The target is a sulfotransferase from Clupeocephala, and the chain shown may be only one domain of it.

Target sequence: MSSSSYIEYHGLLLHHTAHTAESLEYAENFSVEDTDVFAVTYPKSGSVWMQEILPLVLNGGDLTPIKTIPNWDRVPWLEEIRLAQVVDQLASPRGLMSHFTYNLMPPSFHTSKAKVIYVMRNPKDVLVSSYYFHQMASFLEDPGTFDEFMEKFLEGRVLFGKWTDHIKSWKRAELGDRILFITYEEMVQVNI

Starting binder, a 63-residue minibinder: MRIETKRILDIDGNYYELVMVFDDDGNLIRFRFRFISARGQEFVSESDDPEELEYVLVRAELV

The two are predicted to dock like this:
Amino acid sequence: MSSSSYIEYHGLLLHHTAHTAESLEYAENFSVEDTDVFAVTYPKSGSVWMQEILPLVLNGGDLTPIKTIPNWDRVPWLEEIRLAQVVDQLASPRGLMSHFTYNLMPPSFHTSKAKVIYVMRNPKDVLVSSYYFHQMASFLEDPGTFDEFMEKFLEGRVLFGKWTDHIKSWKRAELGDRILFITYEEMVQVNI
Amino acid sequence: MRIETKRILDIDGNYYELVMVFDDDGNLIRFRFRFISARGQEFVSESDDPEELEYVLVRAELV
Repeated sequence: MSSSSYIEYHGLLLHHTAHTAESLEYAENFSVEDTDVFAVTYPKSGSVWMQEILPLVLNGGDLTPIKTIPNWDRVPWLEEIRLAQVVDQLASPRGLMSHFTYNLMPPSFHTSKAKVIYVMRNPKDVLVSSYYFHQMASFLEDPGTFDEFMEKFLEGRVLFGKWTDHIKSWKRAELGDRILFITYEEMVQVNI
Repeated sequence: MRIETKRILDIDGNYYELVMVFDDDGNLIRFRFRFISARGQEFVSESDDPEELEYVLVRAELV
């Protein structure tokens, strides 16, 4: 029996070490606050940059209150196994991140005033970044050739599904002024 | 005992370093994962748990 590293959640492919039934249920029942800001991306589309920038924006440029919090915990990841452990360290306004499509955001998000920054990236660069990472991590799963990996990517046989479906989900969301669309390329040129 | 080291600088300027130590039977004994963002922020994880290695690599892929 092959190790089933992947689980399916509402049509999305997820990895069992980062997500469990318990953590996904916690995310579904998560209480979104009106002051929350979600940085939402397809994977490899700027989460690292957002984790570094969003705390600065929310704290007026002063990181002193959160310097003791590890970098990956400063903008907690909604759907991951560690959310419950880390989110209580943050005071409002909270910066959070997610790779969910719009329909999977918790019900409380839809009734809140929380805002979203959706970061898009050239899909060729997303593909290249993902491929290079998988080459380093080939211990877990050999990515094969670039062409083989590109086929998986285009078919959505990768974590969090097809890039195009992810963007369409958020573009159709009708959130009005609650959502800001930016590109990774614009963001890195500002040199914050 | 066998040590494998992998180092990558990705197209965004992020640095990844993975050191894995295996016993003579090929079992993972320990790993050290180090990530340095293009802006200089660092994350380090070191453990003897193969499942923690999987989590860390998945987390790094998705960031």

Every structure described here, and the direction of every change in binding, comes from computation; none has been confirmed by measurement.

## Candidate 1: Val63Met

The first swap is Val63Met, in the loop that ends the binder. In the starting design, Val63 rests against the target's Val48 and makes no other contact.

Here is what Val63Met does to this binder: it is predicted to raise affinity. Met63 keeps the contact with Val48 and adds one with the target's Trp72. Valine branches right beside the backbone and methionine does not, so the longer, more flexible side chain may simply settle more easily here. Val63Met joins the baseline.

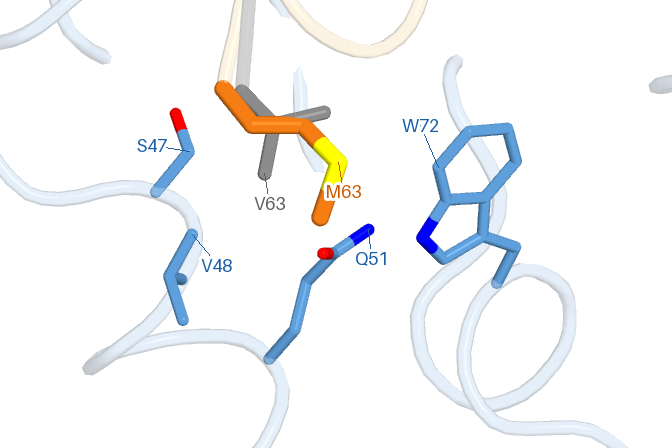
Close-up of Val63Met, with the old side chain in gray, the new one in orange and the target's Ser47, Val48, Gln51 and Trp72 in blue. Only one of the repeated predictions is pictured each time, with dashes for its possible hydrogen bonds; the discussion ignores those that don't recur across predictions.

## Candidate 2: Met63Asn

The same position is changed again, this time to a shorter, polar side chain: Met63Asn. In the baseline, Met63 lies against the target's Val48 and Trp72.

Effect on predicted affinity, Met63Asn: none expected. Asn63 still touches Val48 but no longer reaches Trp72, while its backbone now hydrogen-bonds to the target's Ser47. The new bond may offset the lost contact, which would also mean that touching Trp72 from this position is not essential. Met63 stays in the baseline.

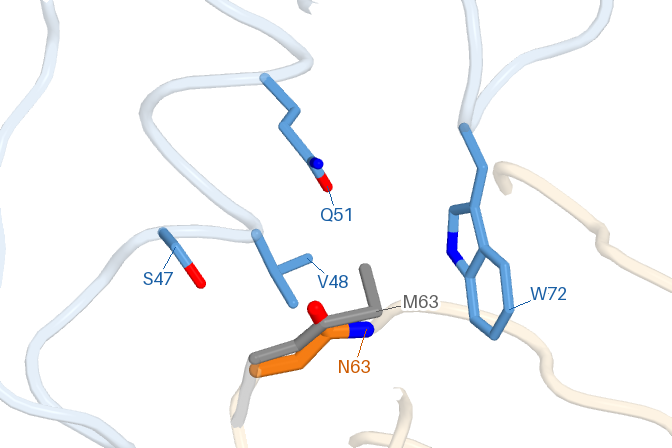
Close-up of Met63Asn beside the target's Ser47, Val48, Gln51 and Trp72.

## Candidate 3: Leu28Met

Leu28Met exchanges one apolar side chain for another in a binder loop. Leu28 has no lasting contact with the target in the baseline.

The model output for Leu28Met is unaltered predicted binding. Met28 also finds no lasting partner on the target. Elsewhere, the binder's Leu57 loses its contact with the target's Ala137, with no visible effect on the ranking. The likely reason is plain: a residue that does not meet the target has little direct influence on binding when its apolar character is kept. The baseline is unchanged.

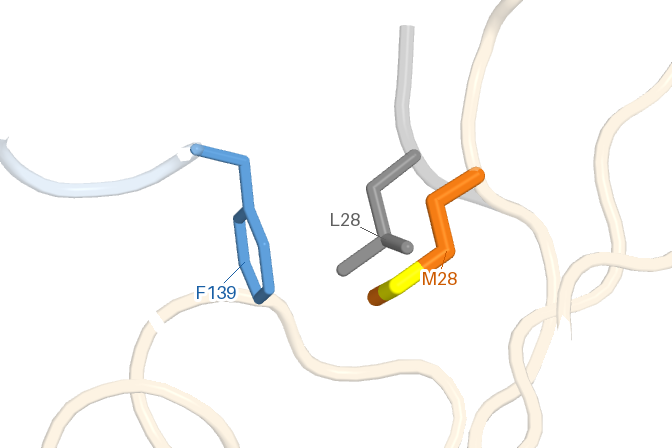
Close-up of Leu28Met, with the target's Phe139 drawn.

## Candidate 4: Leu53Met

Leu53Met falls in the binder's only helix. The baseline's Leu53 sits against the target's Phe139.

Leu53Met is modelled as neutral for binding. Met53 meets the same Phe139, and since both side chains are apolar and of similar size, the exchange probably costs little. Two neighbouring contacts fade, that of the binder's Glu54 with the target's His15 and that of Leu57 with Phe139, but the prediction does not register their loss. Leu53 is kept.

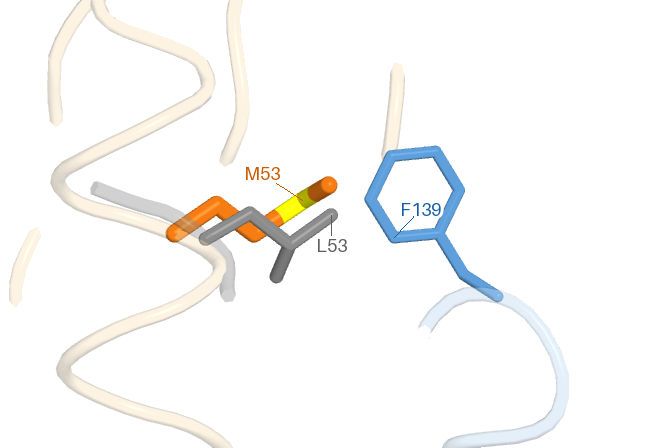
Close-up of Leu53Met at the target's Phe139.

## Candidate 5: Leu57Arg

One helical turn further on, Leu57Arg puts a long, positively charged side chain where an apolar one stood. Leu57 nestles among the target's Ala137, Phe139 and Leu140.

Leu57Arg is worth a look, because it is predicted to impair binding to the target, and by a large margin. The model no longer settles on a reliable placement for the complex, so no new contacts can be read for Arg57. The old ones suggest a reason: all three target side chains are apolar, and none can pair with a positive charge. The baseline keeps Leu57.

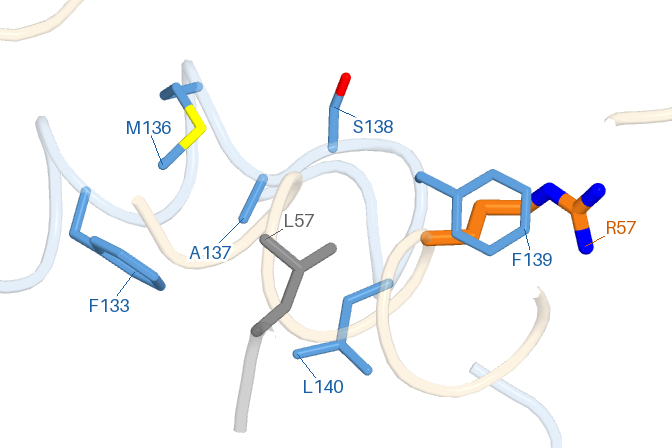
Close-up of Leu57Arg, laid onto the earlier design's pose, near the target's Phe133, Ala137, Phe139 and Leu140.

## Candidate 6: Val58Ile

Val58Ile adds a single carbon to a helix side chain. Val58 touches the target's His15 and nothing else.

Val58Ile probably makes no difference to binding, according to the model. Ile58 holds on to His15 and also reaches the target's Leu159, while the binder's Glu54 gains a hydrogen bond to His15. Leu57 again loses Ala137. The extra contacts are real gains in the modelled structure, yet they bring no predicted benefit, and the contacts alone do not say why. Val58 remains.

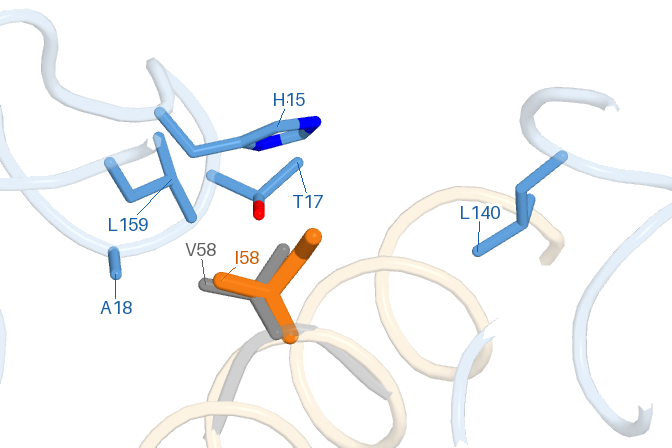
Close-up of Val58Ile by the target's His15, Thr17, Ala18, Leu140 and Leu159.

## Candidate 7: Arg59Lys

Arg59Lys keeps the positive charge but changes the group that carries it. From the helix, the side chain of Arg59 hydrogen-bonds to the backbone of the target's Trp72, lies against Trp72 and Trp77, and forms a salt bridge with the target's Glu80. It also sits close to Arg82, a residue of like charge.

Here is what Arg59Lys does to this binder: it is predicted to keep affinity unchanged. Lys59 retains both tryptophans and the salt bridge with Glu80, and gives up the hydrogen bond to the Trp72 backbone. The preserved charge probably explains the tolerance. Arg59 stays.

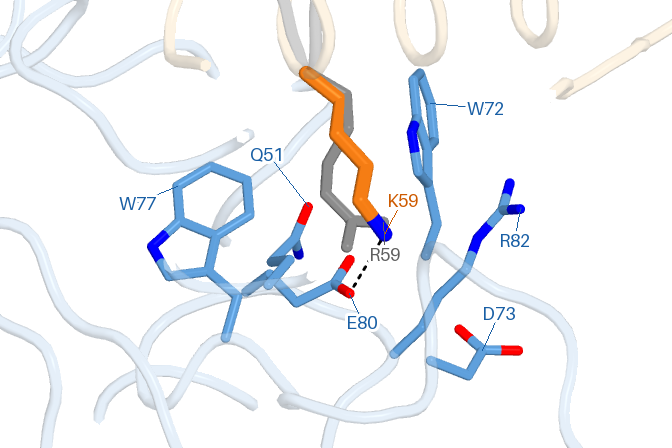
Close-up of Arg59Lys among the target's Trp72, Trp77, Glu80 and Arg82.

## Candidate 8: Tyr55Gln

Tyr55Gln replaces an aromatic side chain in the helix with a smaller polar one. Tyr55 touches the target's Thr17, Ala18, Ile81 and Arg82, and hydrogen-bonds to Glu80.

Effect on predicted affinity, Tyr55Gln: detrimental. Gln55 contacts only Thr17, where its side chain also hydrogen-bonds to the backbone. Ala18, Ile81, Arg82 and the bond to Glu80 are all lost, and the binder's Arg59 loses its hydrogen bond to the Trp72 backbone. Glutamine is probably too small, and lacks the aromatic ring, to cover the same surface. The baseline keeps Tyr55.

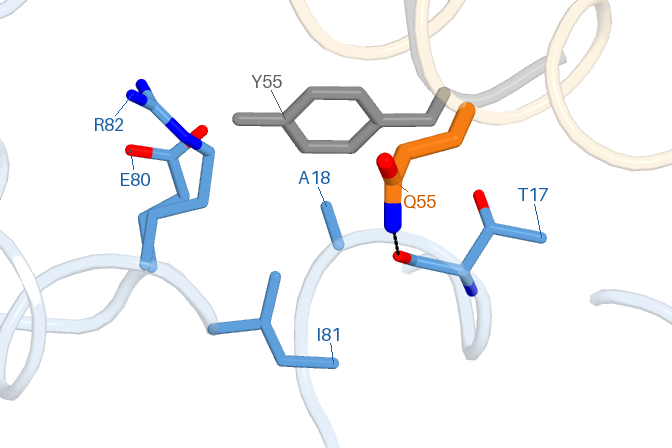
Close-up of Tyr55Gln at the target's Thr17, Ala18, Glu80, Ile81 and Arg82.

## Candidate 9: Leu53Tyr + Val58Phe

Two helix positions now change together, Leu53Tyr + Val58Phe, both to aromatic residues. In the baseline, Leu53 meets the target's Phe139 and Val58 meets His15.

The model output for Leu53Tyr + Val58Phe is impaired predicted binding. This is not for want of local contacts: Tyr53 still touches Phe139, and Phe58 touches His15, Thr17, Ala18 and Leu159. Losses appear nearby, including the hydrogen bond from the backbone of the binder's Ala60 to the target's Lys44. Bulk may be the problem, since milder apolar swaps at each position were neutral, but the pair cannot be separated. Neither swap is carried forward.

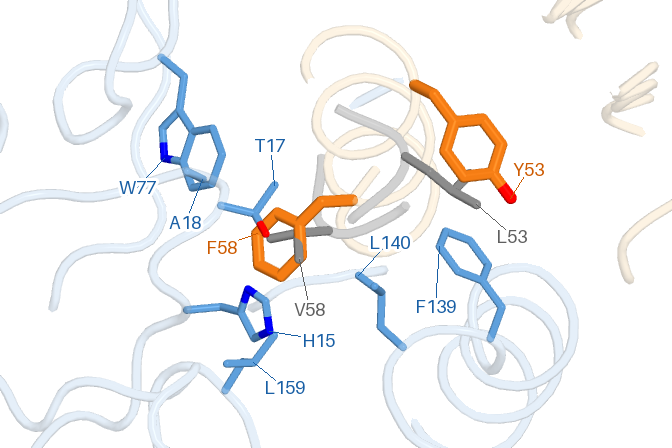
Close-up of Leu53Tyr + Val58Phe, with the target's His15, Thr17, Ala18, Phe139 and Leu159 drawn.

## Candidate 10: Phe43Tyr + Glu61Met

Phe43Tyr + Glu61Met is another pair, one swap in a strand and one in the helix. Phe43 lies against the target's Trp72. Glu61 touches the target's Phe133 and His134, and hydrogen-bonds to His134.

Phe43Tyr + Glu61Met is predicted to be favorable for binding. Tyr43 keeps Trp72, adds Asn71 and Glu52 of the target, and hydrogen-bonds to that Glu52. Met61 keeps Phe133 and His134 without the hydrogen bond. An apolar side chain may suit Phe133 better than a charged one, and tyrosine's hydroxyl offers new polar contacts, but the result belongs to the pair. Both swaps enter the baseline, beside Met63.

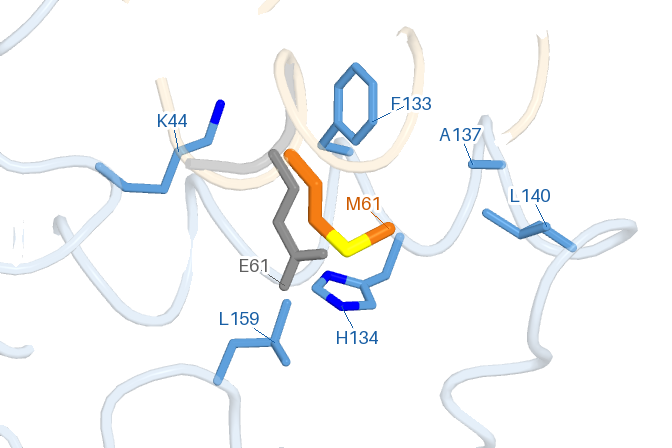
Close-up of the Glu61Met half of the pair, near the target's Lys44, Phe133, His134 and Ala137.

## Candidate 11: Asp12Phe

Asp12Phe exchanges a negatively charged loop residue for a large aromatic one. Asp12 forms a salt bridge with the target's Arg121, and it both touches and hydrogen-bonds to Tyr184.

Asp12Phe is worth a look, because it is predicted to impair binding to the target. Phe12 still lies against Arg121 and Tyr184, and adds Asp125, but it cannot replace the salt bridge or the hydrogen bond. That lost pairing is the likeliest cause, although the binder's Tyr43 also lets go of the target's Glu52. Asp12 is retained.

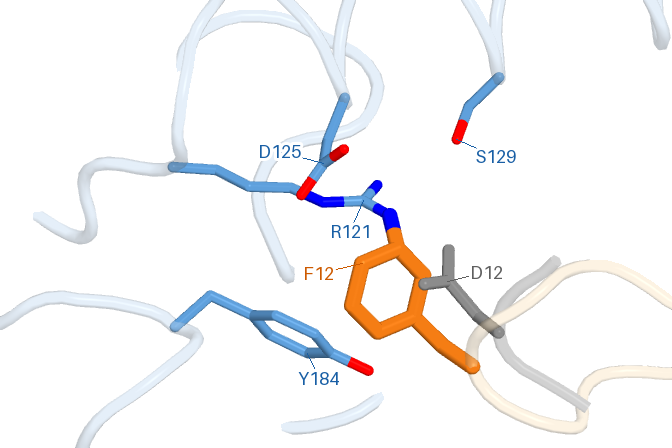
Close-up of Asp12Phe with the target's Arg121, Asp125, Ser129 and Tyr184.

## Candidate 12: Ile8Leu

Ile8Leu, in the first strand, moves a branch one carbon further from the backbone without changing the side chain's size. Ile8 touches only the target's Met136.

Ile8Leu probably improves binding, in the model's estimate. Leu8 keeps Met136 and adds Tyr132 and Phe133, a broader apolar and aromatic contact that may account for the gain. At the same time, the binder's Tyr43 loses Glu52 and Asn71 of the target, so those contacts do not seem necessary for a good prediction. Leu8 joins Met63, Tyr43 and Met61 in the baseline.

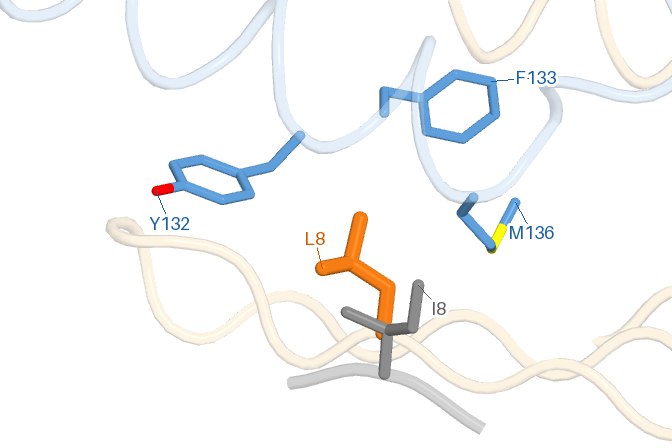
Close-up of Ile8Leu against the target's Tyr132, Phe133 and Met136.

## Candidate 13: Met63Leu

Met63Leu returns to the terminal loop. Met63 now touches the target's Val48 and Trp72, and its backbone hydrogen-bonds to Ser47.

Here is what Met63Leu does to this binder: it is predicted to leave affinity unchanged. Leu63 reproduces all three interactions, which fits two apolar side chains of similar size. Changes elsewhere are mixed, with the binder's Phe35 gaining Trp72 while the backbone bond between Leu62 and the target's Lys44 is lost. Met63 stays.

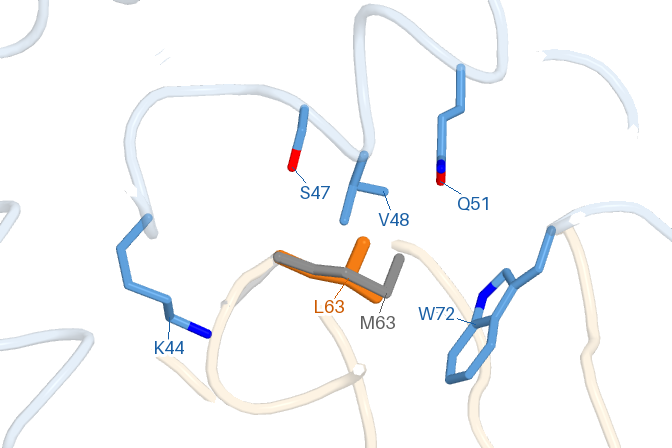
Close-up of Met63Leu by the target's Lys44, Ser47, Val48 and Trp72.

## Candidate 14: Ile11Leu

Ile11Leu makes the same kind of exchange as Ile8Leu, but in a loop. Ile11 touches the target's Asp125, Val128 and Ser129.

Effect on predicted affinity, Ile11Leu: none expected. Leu11 keeps Val128 and Ser129 and loses Asp125. An apolar side chain has little to gain from a charged aspartate, which may be why the loss goes unnoticed. The baseline keeps Ile11.

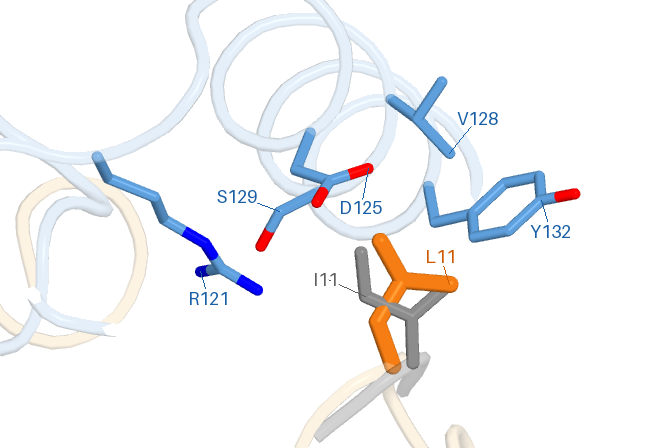
Close-up of Ile11Leu near the target's Asp125, Val128, Ser129 and Tyr132.

## Candidate 15: Glu52Ala

Glu52Ala trims a charged side chain at the start of the binder's helix. This Glu52, not to be confused with the target's own, forms a salt bridge with the target's Arg82.

The model output for Glu52Ala is unaltered predicted binding. Ala52 has no lasting contact with the target, and the binder's Arg59 again sits near the like-charged Arg82. A new hydrogen bond from the binder's Arg39 to the target's Asn191 may compensate; otherwise the salt bridge is simply worth little in the prediction. Glu52 is kept.

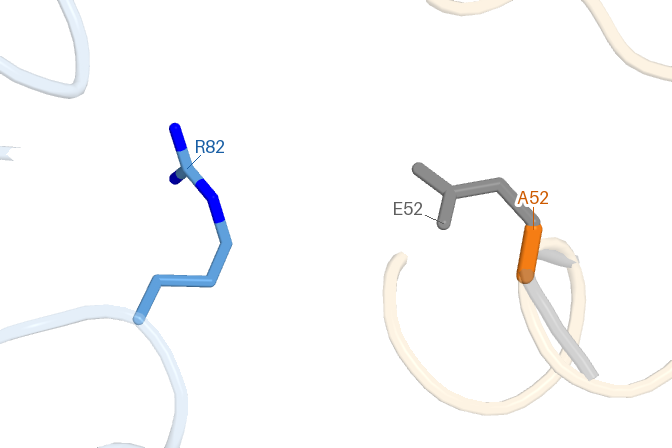
Close-up of Glu52Ala at the target's Arg82.

The best design is therefore the baseline from Ile8Leu, carrying Ile8Leu, Phe43Tyr, Glu61Met and Val63Met. It is predicted to bind far better than the starting design.

Final binder sequence: MRIETKRLLDIDGNYYELVMVFDDDGNLIRFRFRFISARGQEYVSESDDPEELEYVLVRAMLM

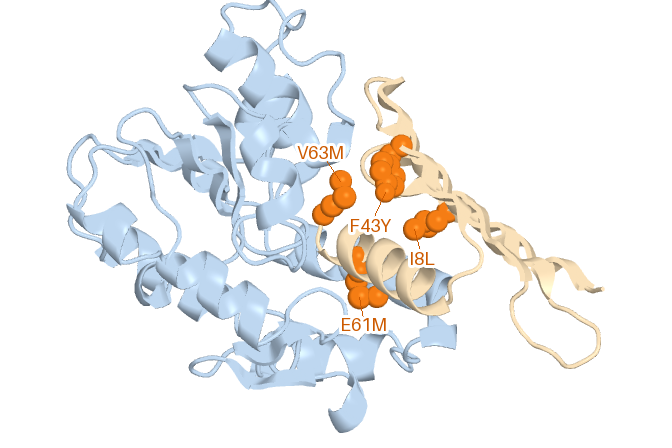
The whole final complex, with the target in pale blue, the binder in pale orange and the side chains that differ from the start as orange spheres.

## What this target wants from a binder

The predictions favor an apolar residue at position 57, facing the target's Ala137, Phe139 and Leu140; a positive charge there is the change to avoid most. At position 8, leucine is favored over isoleucine, in contact with Tyr132, Phe133 and Met136.

Two positions call for more specific chemistry. Position 55 favors tyrosine, which covers Thr17, Ala18, Ile81 and Arg82 and bonds to Glu80, over the smaller glutamine. Position 12 favors a negative charge opposite Arg121, not an aromatic ring. Position 59 accepts either arginine or lysine against Trp72, Trp77 and Glu80; an uncharged residue there is untested.

Position 63 favors methionine over valine, with leucine and asparagine predicted to do about as well as methionine. Tyrosine at 43 and methionine at 61 are favored as a pair, with their shares unknown. Positions 53 and 58 tolerate modest apolar swaps, but enlarging both to aromatics is best avoided. Positions 11, 28 and 52 offer little leverage in the swaps tried.